Q: The target is the bacterial RQC P-site tRNA stabilizing factor: MRLDKFLQLTGLIKRRTLAKELCDAGRVKVNGKVAKPATEIRVGDLIEGEVGWERWEVRVLQIPKGSVPSNRRSEFVEVIRQERISLWEEI

The starting antibody Fv, numbered sequentially along each of its heavy (HC) and light (LC) chains, is: VH: QVQLVESGGGVVQPGRSLRLSCASSGFTDNNGIMHWVRQPPGKGLEWVAFITYDGGNKYYSDSVKGRFTISRDNSKNTVYLQMNSLRAEDTALYYCARETGGFFYSTGFKYWGQGTLVTVSS VL: EIVLTQSPSSLSASVQDRVTITCRASQVIFDFLAWFQQKPGKAPKLLIYAVYDLQSGVPSRFRGSGSGTDFTLTISSLQPEDFATYYCQQNWSPHITFGGGTKVDIK

Structure prediction before any mutation:
Amino acid sequence: MRLDKFLQLTGLIKRRTLAKELCDAGRVKVNGKVAKPATEIRVGDLIEGEVGWERWEVRVLQIPKGSVPSNRRSEFVEVIRQERISLWEEI
Amino acid sequence: QVQLVESGGGVVQPGRSLRLSCASSGFTDNNGIMHWVRQPPGKGLEWVAFITYDGGNKYYSDSVKGRFTISRDNSKNTVYLQMNSLRAEDTALYYCARETGGFFYSTGFKYWGQGTLVTVSS
Amino acid sequence: EIVLTQSPSSLSASVQDRVTITCRASQVIFDFLAWFQQKPGKAPKLLIYAVYDLQSGVPSRFRGSGSGTDFTLTISSLQPEDFATYYCQQNWSPHITFGGGTKVDIK
Repeated sequence: MRLDKFLQLTGLIKRRTLAKELCDAGRVKVNGKVAKPATEIRVGDLIEGEVGWERWEVRVLQIPKGSVPSNRRSEFVEVIRQERISLWEEI
Repeated sequence: QVQLVESGGGVVQPGRSLRLSCASSGFTDNNGIMHWVRQPPGKGLEWVAFITYDGGNKYYSDSVKGRFTISRDNSKNTVYLQMNSLRAEDTALYYCARETGGFFYSTGFKYWGQGTLVTVSS
Repeated sequence: EIVLTQSPSSLSASVQDRVTITCRASQVIFDFLAWFQQKPGKAPKLLIYAVYDLQSGVPSRFRGSGSGTDFTLTISSLQPEDFATYYCQQNWSPHITFGGGTKVDIK
């Protein structure tokens, strides 16, 4: 499954077009590498996002067949980290 | 049921200090980000500062950085803005606002107080 | 700092008019844009977050659109209660900024 579709179906990124834009801006990594919207996602993959001032890291548990309700997201991704980024200690 | 109430505004001379308070009630979540937003009379909105629930992240606009300090006391459900070295351009109605959030993104500044007026004049 | 430029700064309109307000960001902010309504003597009211998402209790005549740097608030049929000042706001950066506002007056 394409990364941009996976992000949208699981609700990690609200819209597929936003997922494409964030991938193209280098804000999403798969297995430690900056990923393209078309990157194929497989079970066991590690996905990292840096979106606005939120940083998250998830592991793929299964590939969805359609939109995933927020109360079932944990069946498809394991949230490893989720934090607001401490952006910049202002000097 | 949900309420934000600012207090501590007043008239002060330039170079003086003031402490604003924002008391909150009726909230059941612990992940809200609290903001100060000010509005000079007859002018637009200007963001001032925010603080995360755990106090771990604090951010200031460039216009107040180094002079203002945001803090919170969660045992009192209160956020503070310590305003030092006040200038005439700090004259404004000061609102507190609560940003609501989802798991992966903000859902905006849904809740606002009524504001407390700060006037800095000689 | 991300600068938001609203236009127009003011407009006059009649009830039932279609009203369009624009907000331009000085850099790409993706979908991290909100719209607020403010009436005289009142706190701002959230209308729209994430460009498109209507806040609960906000009438469907309000619509947000745009992406990247160019955003629009549209009121499809202006009502008497819609005469107010409107602000855009970005939260892509933790250094949050508002647009300069657009005052919508009775024609």

A: All structures and binding changes here come from computational prediction rather than measurement.

Q: Is the HC F104W variant worse at binding than the starting sequence?

A: No, they're predicted to be comparable. In CDR-H3, HC Phe104 lies against target Leu12, Trp56, Arg73 and Gln82. Tryptophan keeps all but Gln82, so the larger ring seems tolerated without adding anything. Phenylalanine stays.

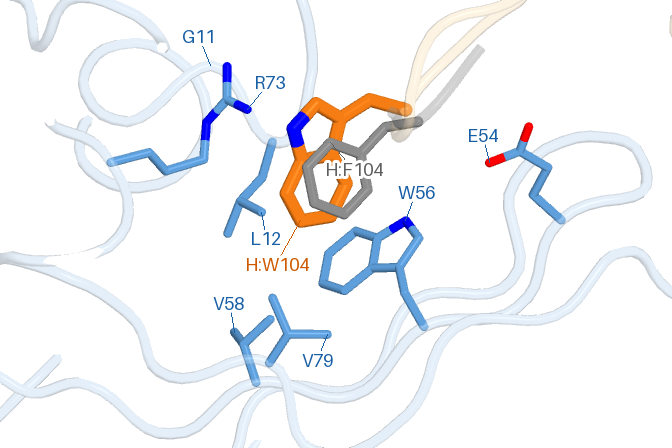
HC F104W near target Leu12, Trp56 and Arg73, with the old side chain gray, the new one orange and target residues blue. Dashes in these pictures mark polar contacts in a single prediction; the text counts only contacts that most of the models share.

Q: Does the variant with HC S106L and LC P94A show enhanced affinity over the parent sequence?

A: No, predicted affinity is comparable. HC Ser106 in CDR-H3 has no stable contact, whereas leucine reaches target Trp53. At LC 94 in CDR-L3, proline and alanine both touch that tryptophan. It is already well surrounded, which may leave little to gain. Neither replacement is kept.

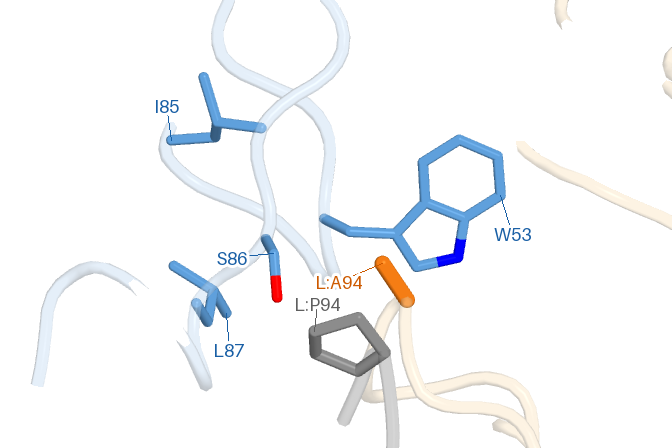
LC P94A with target Trp53, Ile85, Ser86 and Leu87.

Q: Compare the variant carrying HC Y105E and LC H95R with the parent sequence: which binds more tightly?

A: The variant is predicted to, and it becomes the parent sequence. HC Tyr105 in CDR-H3 only grazes target Lys14, while glutamate forms a salt bridge with target Arg73. LC 95 in CDR-L3 makes no lasting contact either way. HC Phe103 trades its backbone hydrogen bond to target Gln82 for packing against Glu54 and Glu83, and HC Lys65 loses target Glu90. The new charge pair plausibly helps, but neither replacement is isolated.

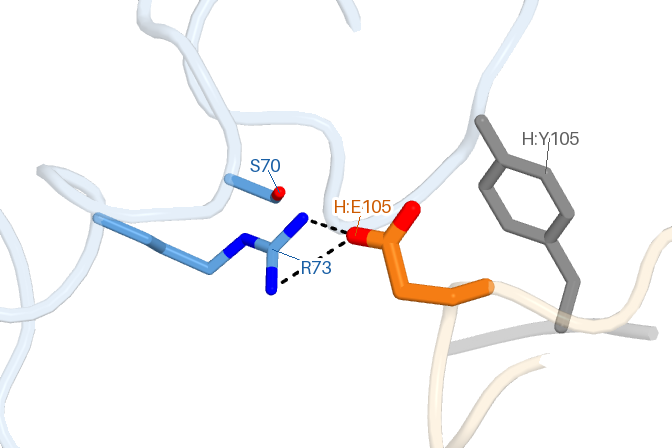
HC Y105E with target Ser70 and Arg73, the old binder overlaid on the new pose.

Q: Do HC Y59R, HC F104I and LC P94I give better affinity than the parent sequence has?

A: No, poorer predicted affinity, so they are dropped. HC Ile104 keeps target Leu12 but loses Trp56 and Arg73, suggesting that this site prefers a broad aromatic ring. HC 59 in CDR-H2 stays marginal near target Ile85, and LC Ile94 retains target Trp53 while exchanging Leu87 for Glu89. Any of the three could contribute.

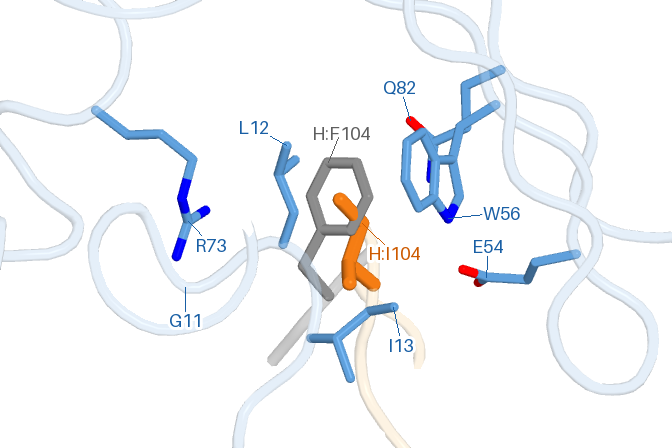
HC F104I among target Leu12, Trp56, Arg73 and Gln82.

Q: Is the LC W92L variant worse at binding than the parent sequence?

A: Yes, it's predicted to be worse. LC Trp92 in CDR-L3 spans target Leu22, Arg27, Val51 and Gly52, while leucine merely brushes Gly52 and Trp53. The salt bridge from HC Glu105 also disappears. Leucine is hydrophobic but probably too small to cover this patch, so tryptophan stays.

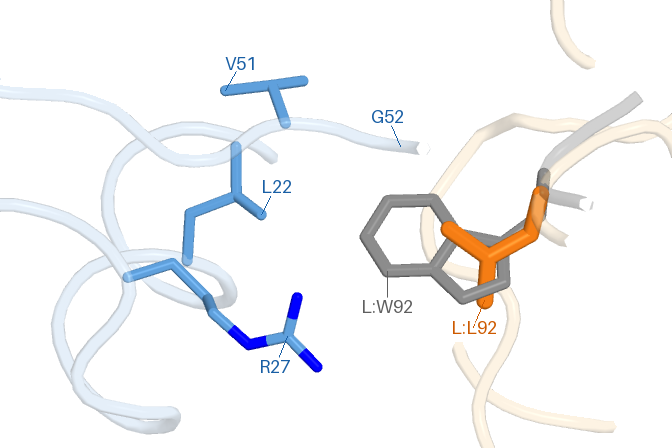
LC W92L with target Leu22, Arg27, Val51 and Gly52.

Q: Does the variant with LC F30P and LC R95Y show enhanced affinity?

A: No, predicted affinity is greatly diminished, and both are rejected. LC Phe30 in CDR-L1 rests on a target helix at Leu18, Glu21, Leu22 and Ala25, whereas LC Arg95 has no consistent partner. The variant cannot be placed reliably, so its contacts are unknown. Losing the ring and constraining the loop with proline is a likely cause, though unproven.

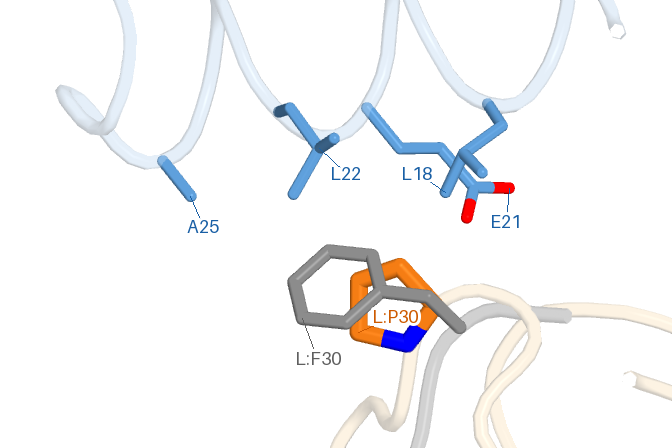
LC F30P with target Leu18, Glu21, Leu22 and Ala25.

Q: Compare LC P94A alone with the parent sequence: which binds more tightly?

A: Neither; they look equivalent in the prediction. Proline touches target Trp53 and Leu87. Alanine keeps only Trp53, to which LC Asn91 gains a backbone hydrogen bond. The proline ring appears dispensable, but the parent sequence is unchanged.

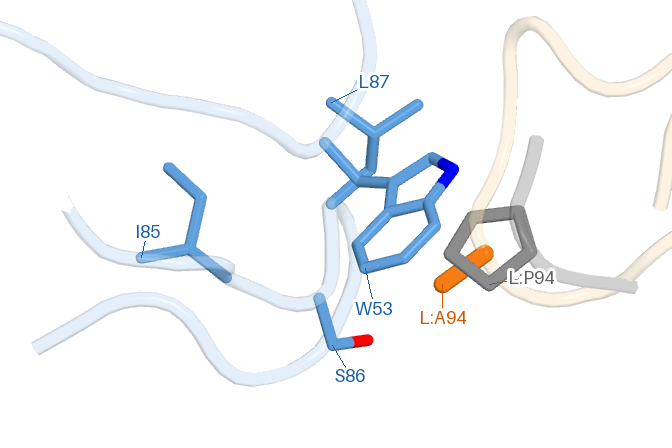
LC P94A beside target Trp53 and Leu87.

Q: Do HC I33E, LC D53H and LC R95H give this binder better affinity?

A: No, far poorer predicted affinity, and none is kept. In the parent sequence, HC Ile33 in CDR-H1 sits against target Trp53, LC Asp53 in CDR-L2 forms salt bridges with target Lys14 and Arg15, and LC Arg95 has no stable contact. No trustworthy bound arrangement emerges for the variant. Placing a charge against the tryptophan and removing the acid from a basic patch could both hurt.

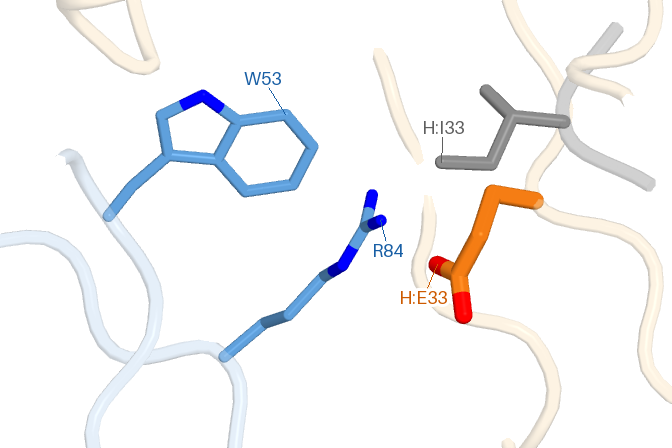
HC I33E with target Trp53 and Arg84.

Q: Is the LC I96Y variant worse at binding than the parent sequence?

A: No, it's predicted to be better, and it is carried forward. LC Ile96 in CDR-L3 makes no persistent contact, but tyrosine hydrogen bonds to target Trp53. The longer aromatic side chain apparently reaches where isoleucine cannot. The gain comes despite HC Glu105 losing its salt bridge to target Arg73.

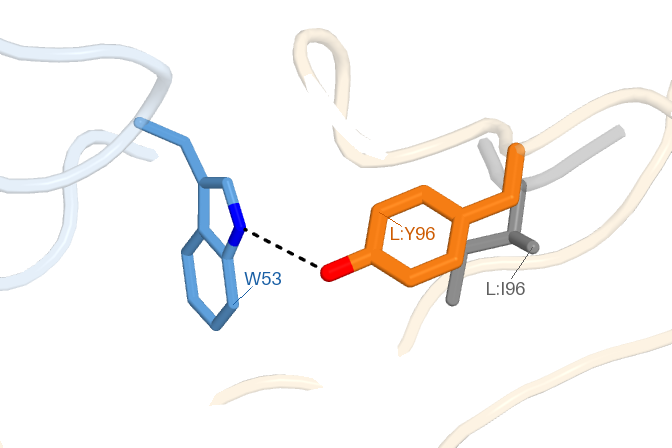
LC I96Y with target Trp53.

Q: Does the HC G101Y variant show enhanced affinity over that new parent sequence?

A: No, computed affinity is diminished, so glycine stays. HC Gly101 in CDR-H3 makes a backbone hydrogen bond to target Arg84. Tyrosine loses it and only skims target Trp53, Glu54 and Arg84. HC Phe103 also shifts from target Glu54, Gln82 and Glu83 to Leu12 and Arg73, suggesting that the added bulk displaces the loop.

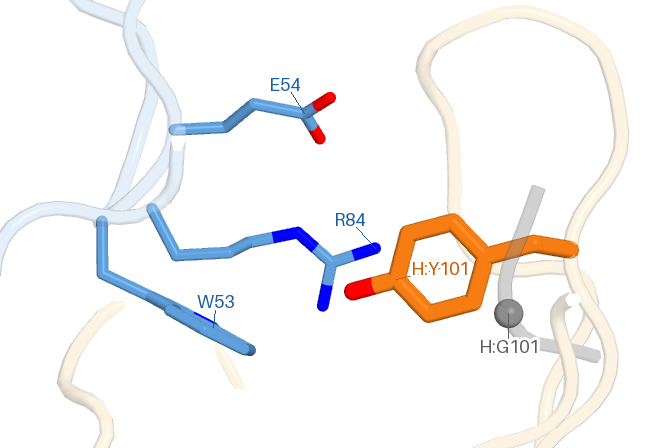
HC G101Y with target Trp53, Glu54 and Arg84.

Q: Which binds more tightly, the parent sequence or the variant with HC G102R, LC V51A and LC P94A?

A: The variant, by prediction, and all three are kept. In CDR-H3, HC Gly102 lightly touches target Glu54 and Arg84, and arginine only grazes Arg84. LC 51 in CDR-L2 has no stable contact before or after, and LC 94 stays against target Trp53. LC Tyr96 now packs against that tryptophan instead of hydrogen bonding. These contacts don't clearly explain the gain.

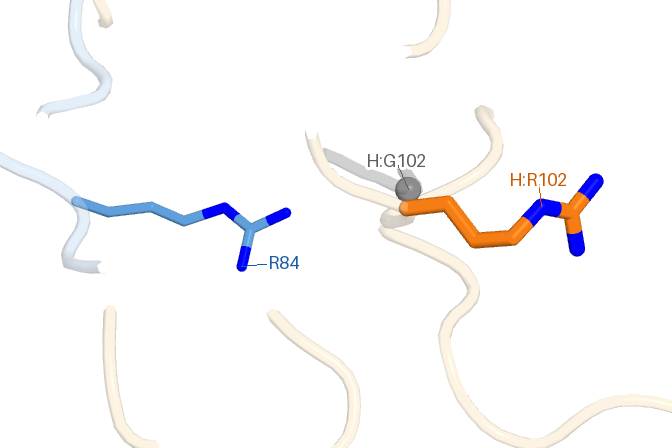
HC G102R with target Arg84.

Q: Do HC N57D and HC S106L give better affinity than the parent sequence has?

A: No, poorer modelled affinity, and both are dropped. HC 57 in CDR-H2 lies against target Arg84 either way, and aspartate gains no salt bridge. HC 106 goes from brushing target Lys14 to packing against Trp53, while HC Phe103 loses target Arg84. That loss may matter, but the replacements' effects can't be separated.

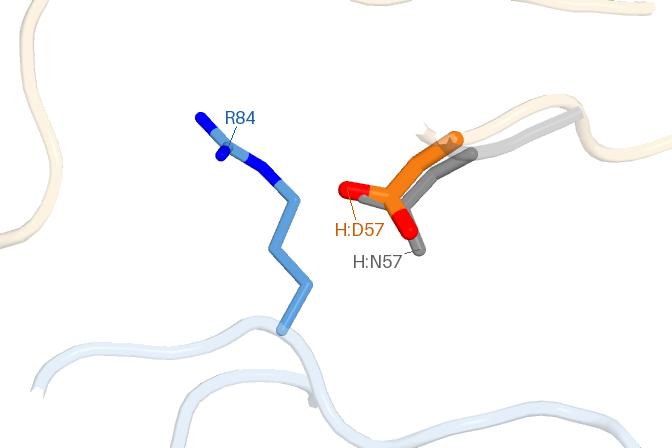
HC N57D with target Arg84.

Q: Is the variant combining HC N57D, HC S106L and LC Y52D worse at binding than the parent sequence?

A: Yes, it's predicted to be far worse and is discarded. The HC replacements make the same contacts as in the previous variant. LC Tyr52 in CDR-L2 lies against target Arg15, and aspartate substitutes a salt bridge, while HC Phe103 loses target Glu83 as well as Arg84. Adding LC Y52D deepens the loss, perhaps because a ring against arginine is worth more than another acid in an already acidic part of the binder.

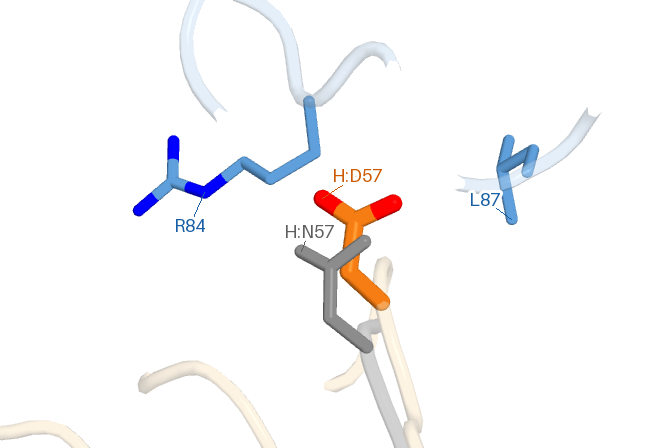
HC N57D with target Arg84 and Leu87.

Q: Does the variant with LC N91R and LC R95S show enhanced affinity?

A: No, expected affinity is comparable, so neither is kept. LC Asn91 in CDR-L3 scarcely meets target Trp53, whereas arginine makes a backbone hydrogen bond to it and a salt bridge with target Glu54. LC Ser95 gives up a faint contact with target Trp88. The new polar bonds may only repay the cost of shedding water.

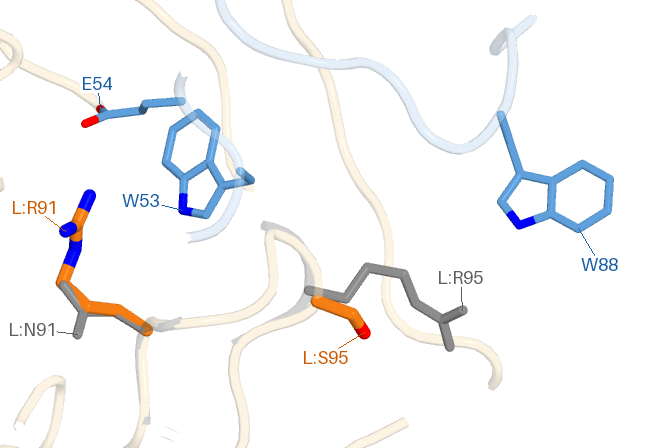
LC N91R and LC R95S with target Trp53, Glu54 and Trp88.

Q: Compare the variant carrying HC S106L and LC Y52D with the parent sequence: which binds more tightly?

A: The parent sequence, by a large predicted margin, so it stays. HC Leu106 again reaches target Trp53, and LC Asp52 again replaces packing against target Arg15 with a salt bridge. HC Glu105 regains target Arg73, but HC Phe103 loses target Glu54 and Glu83. Both variants containing LC Y52D fall sharply, which points to the lost ring, although that replacement never appears without HC S106L.

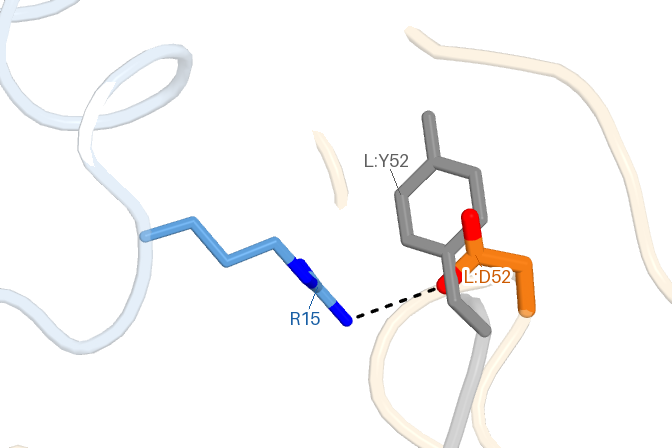
LC Y52D with target Arg15.

Q: Which design is best overall?

A: The one carrying HC G102R and Y105E with LC V51A, P94A, H95R and I96Y. It is predicted to bind far better than the start, with a confidently modelled interface: VH: QVQLVESGGGVVQPGRSLRLSCASSGFTDNNGIMHWVRQPPGKGLEWVAFITYDGGNKYYSDSVKGRFTISRDNSKNTVYLQMNSLRAEDTALYYCARETGRFFESTGFKYWGQGTLVTVSS VL: EIVLTQSPSSLSASVQDRVTITCRASQVIFDFLAWFQQKPGKAPKLLIYAAYDLQSGVPSRFRGSGSGTDFTLTISSLQPEDFATYYCQQNWSARYTFGGGTKVDIK

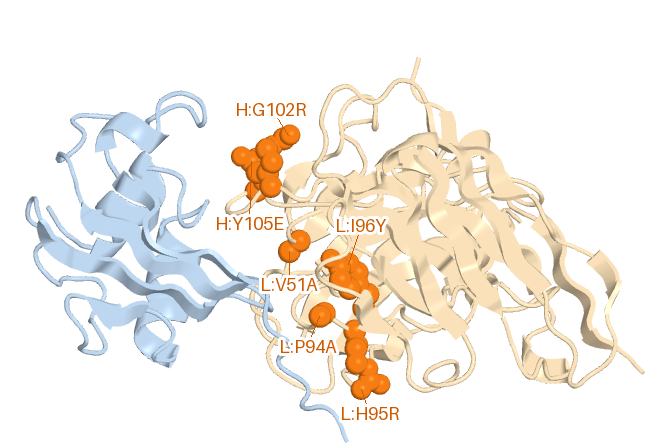
The whole final complex, with the target pale blue, the binder pale orange and side chains that differ from the start as orange spheres.

Q: What does this target want from a binder?

A: The predictions favor aromatic rings on its hydrophobic patches: LC Phe30 on the target helix around Leu18 and Leu22, LC Trp92 across target Leu22 and Val51, and phenylalanine or tryptophan at HC 104 against target Leu12 and Trp56. They favor enclosing target Trp53 with HC Ile33, HC Phe50, LC Tyr96 and alanine or proline at LC 94, while HC Phe103 covers target Glu54 and Gln82 through Arg84. Target Lys14 and Arg15 suit a mix of acids and a ring, supplied by LC Asp31, Asp53 and Tyr52.

They disfavor shrinking LC Trp92, putting a bulky ring at HC 101, and combinations that strip the rings from LC 30, LC 52 or HC 104, or that charge HC 33 while removing the acid at LC 53. An added salt bridge is no guarantee of better predicted binding, especially when it costs aromatic packing.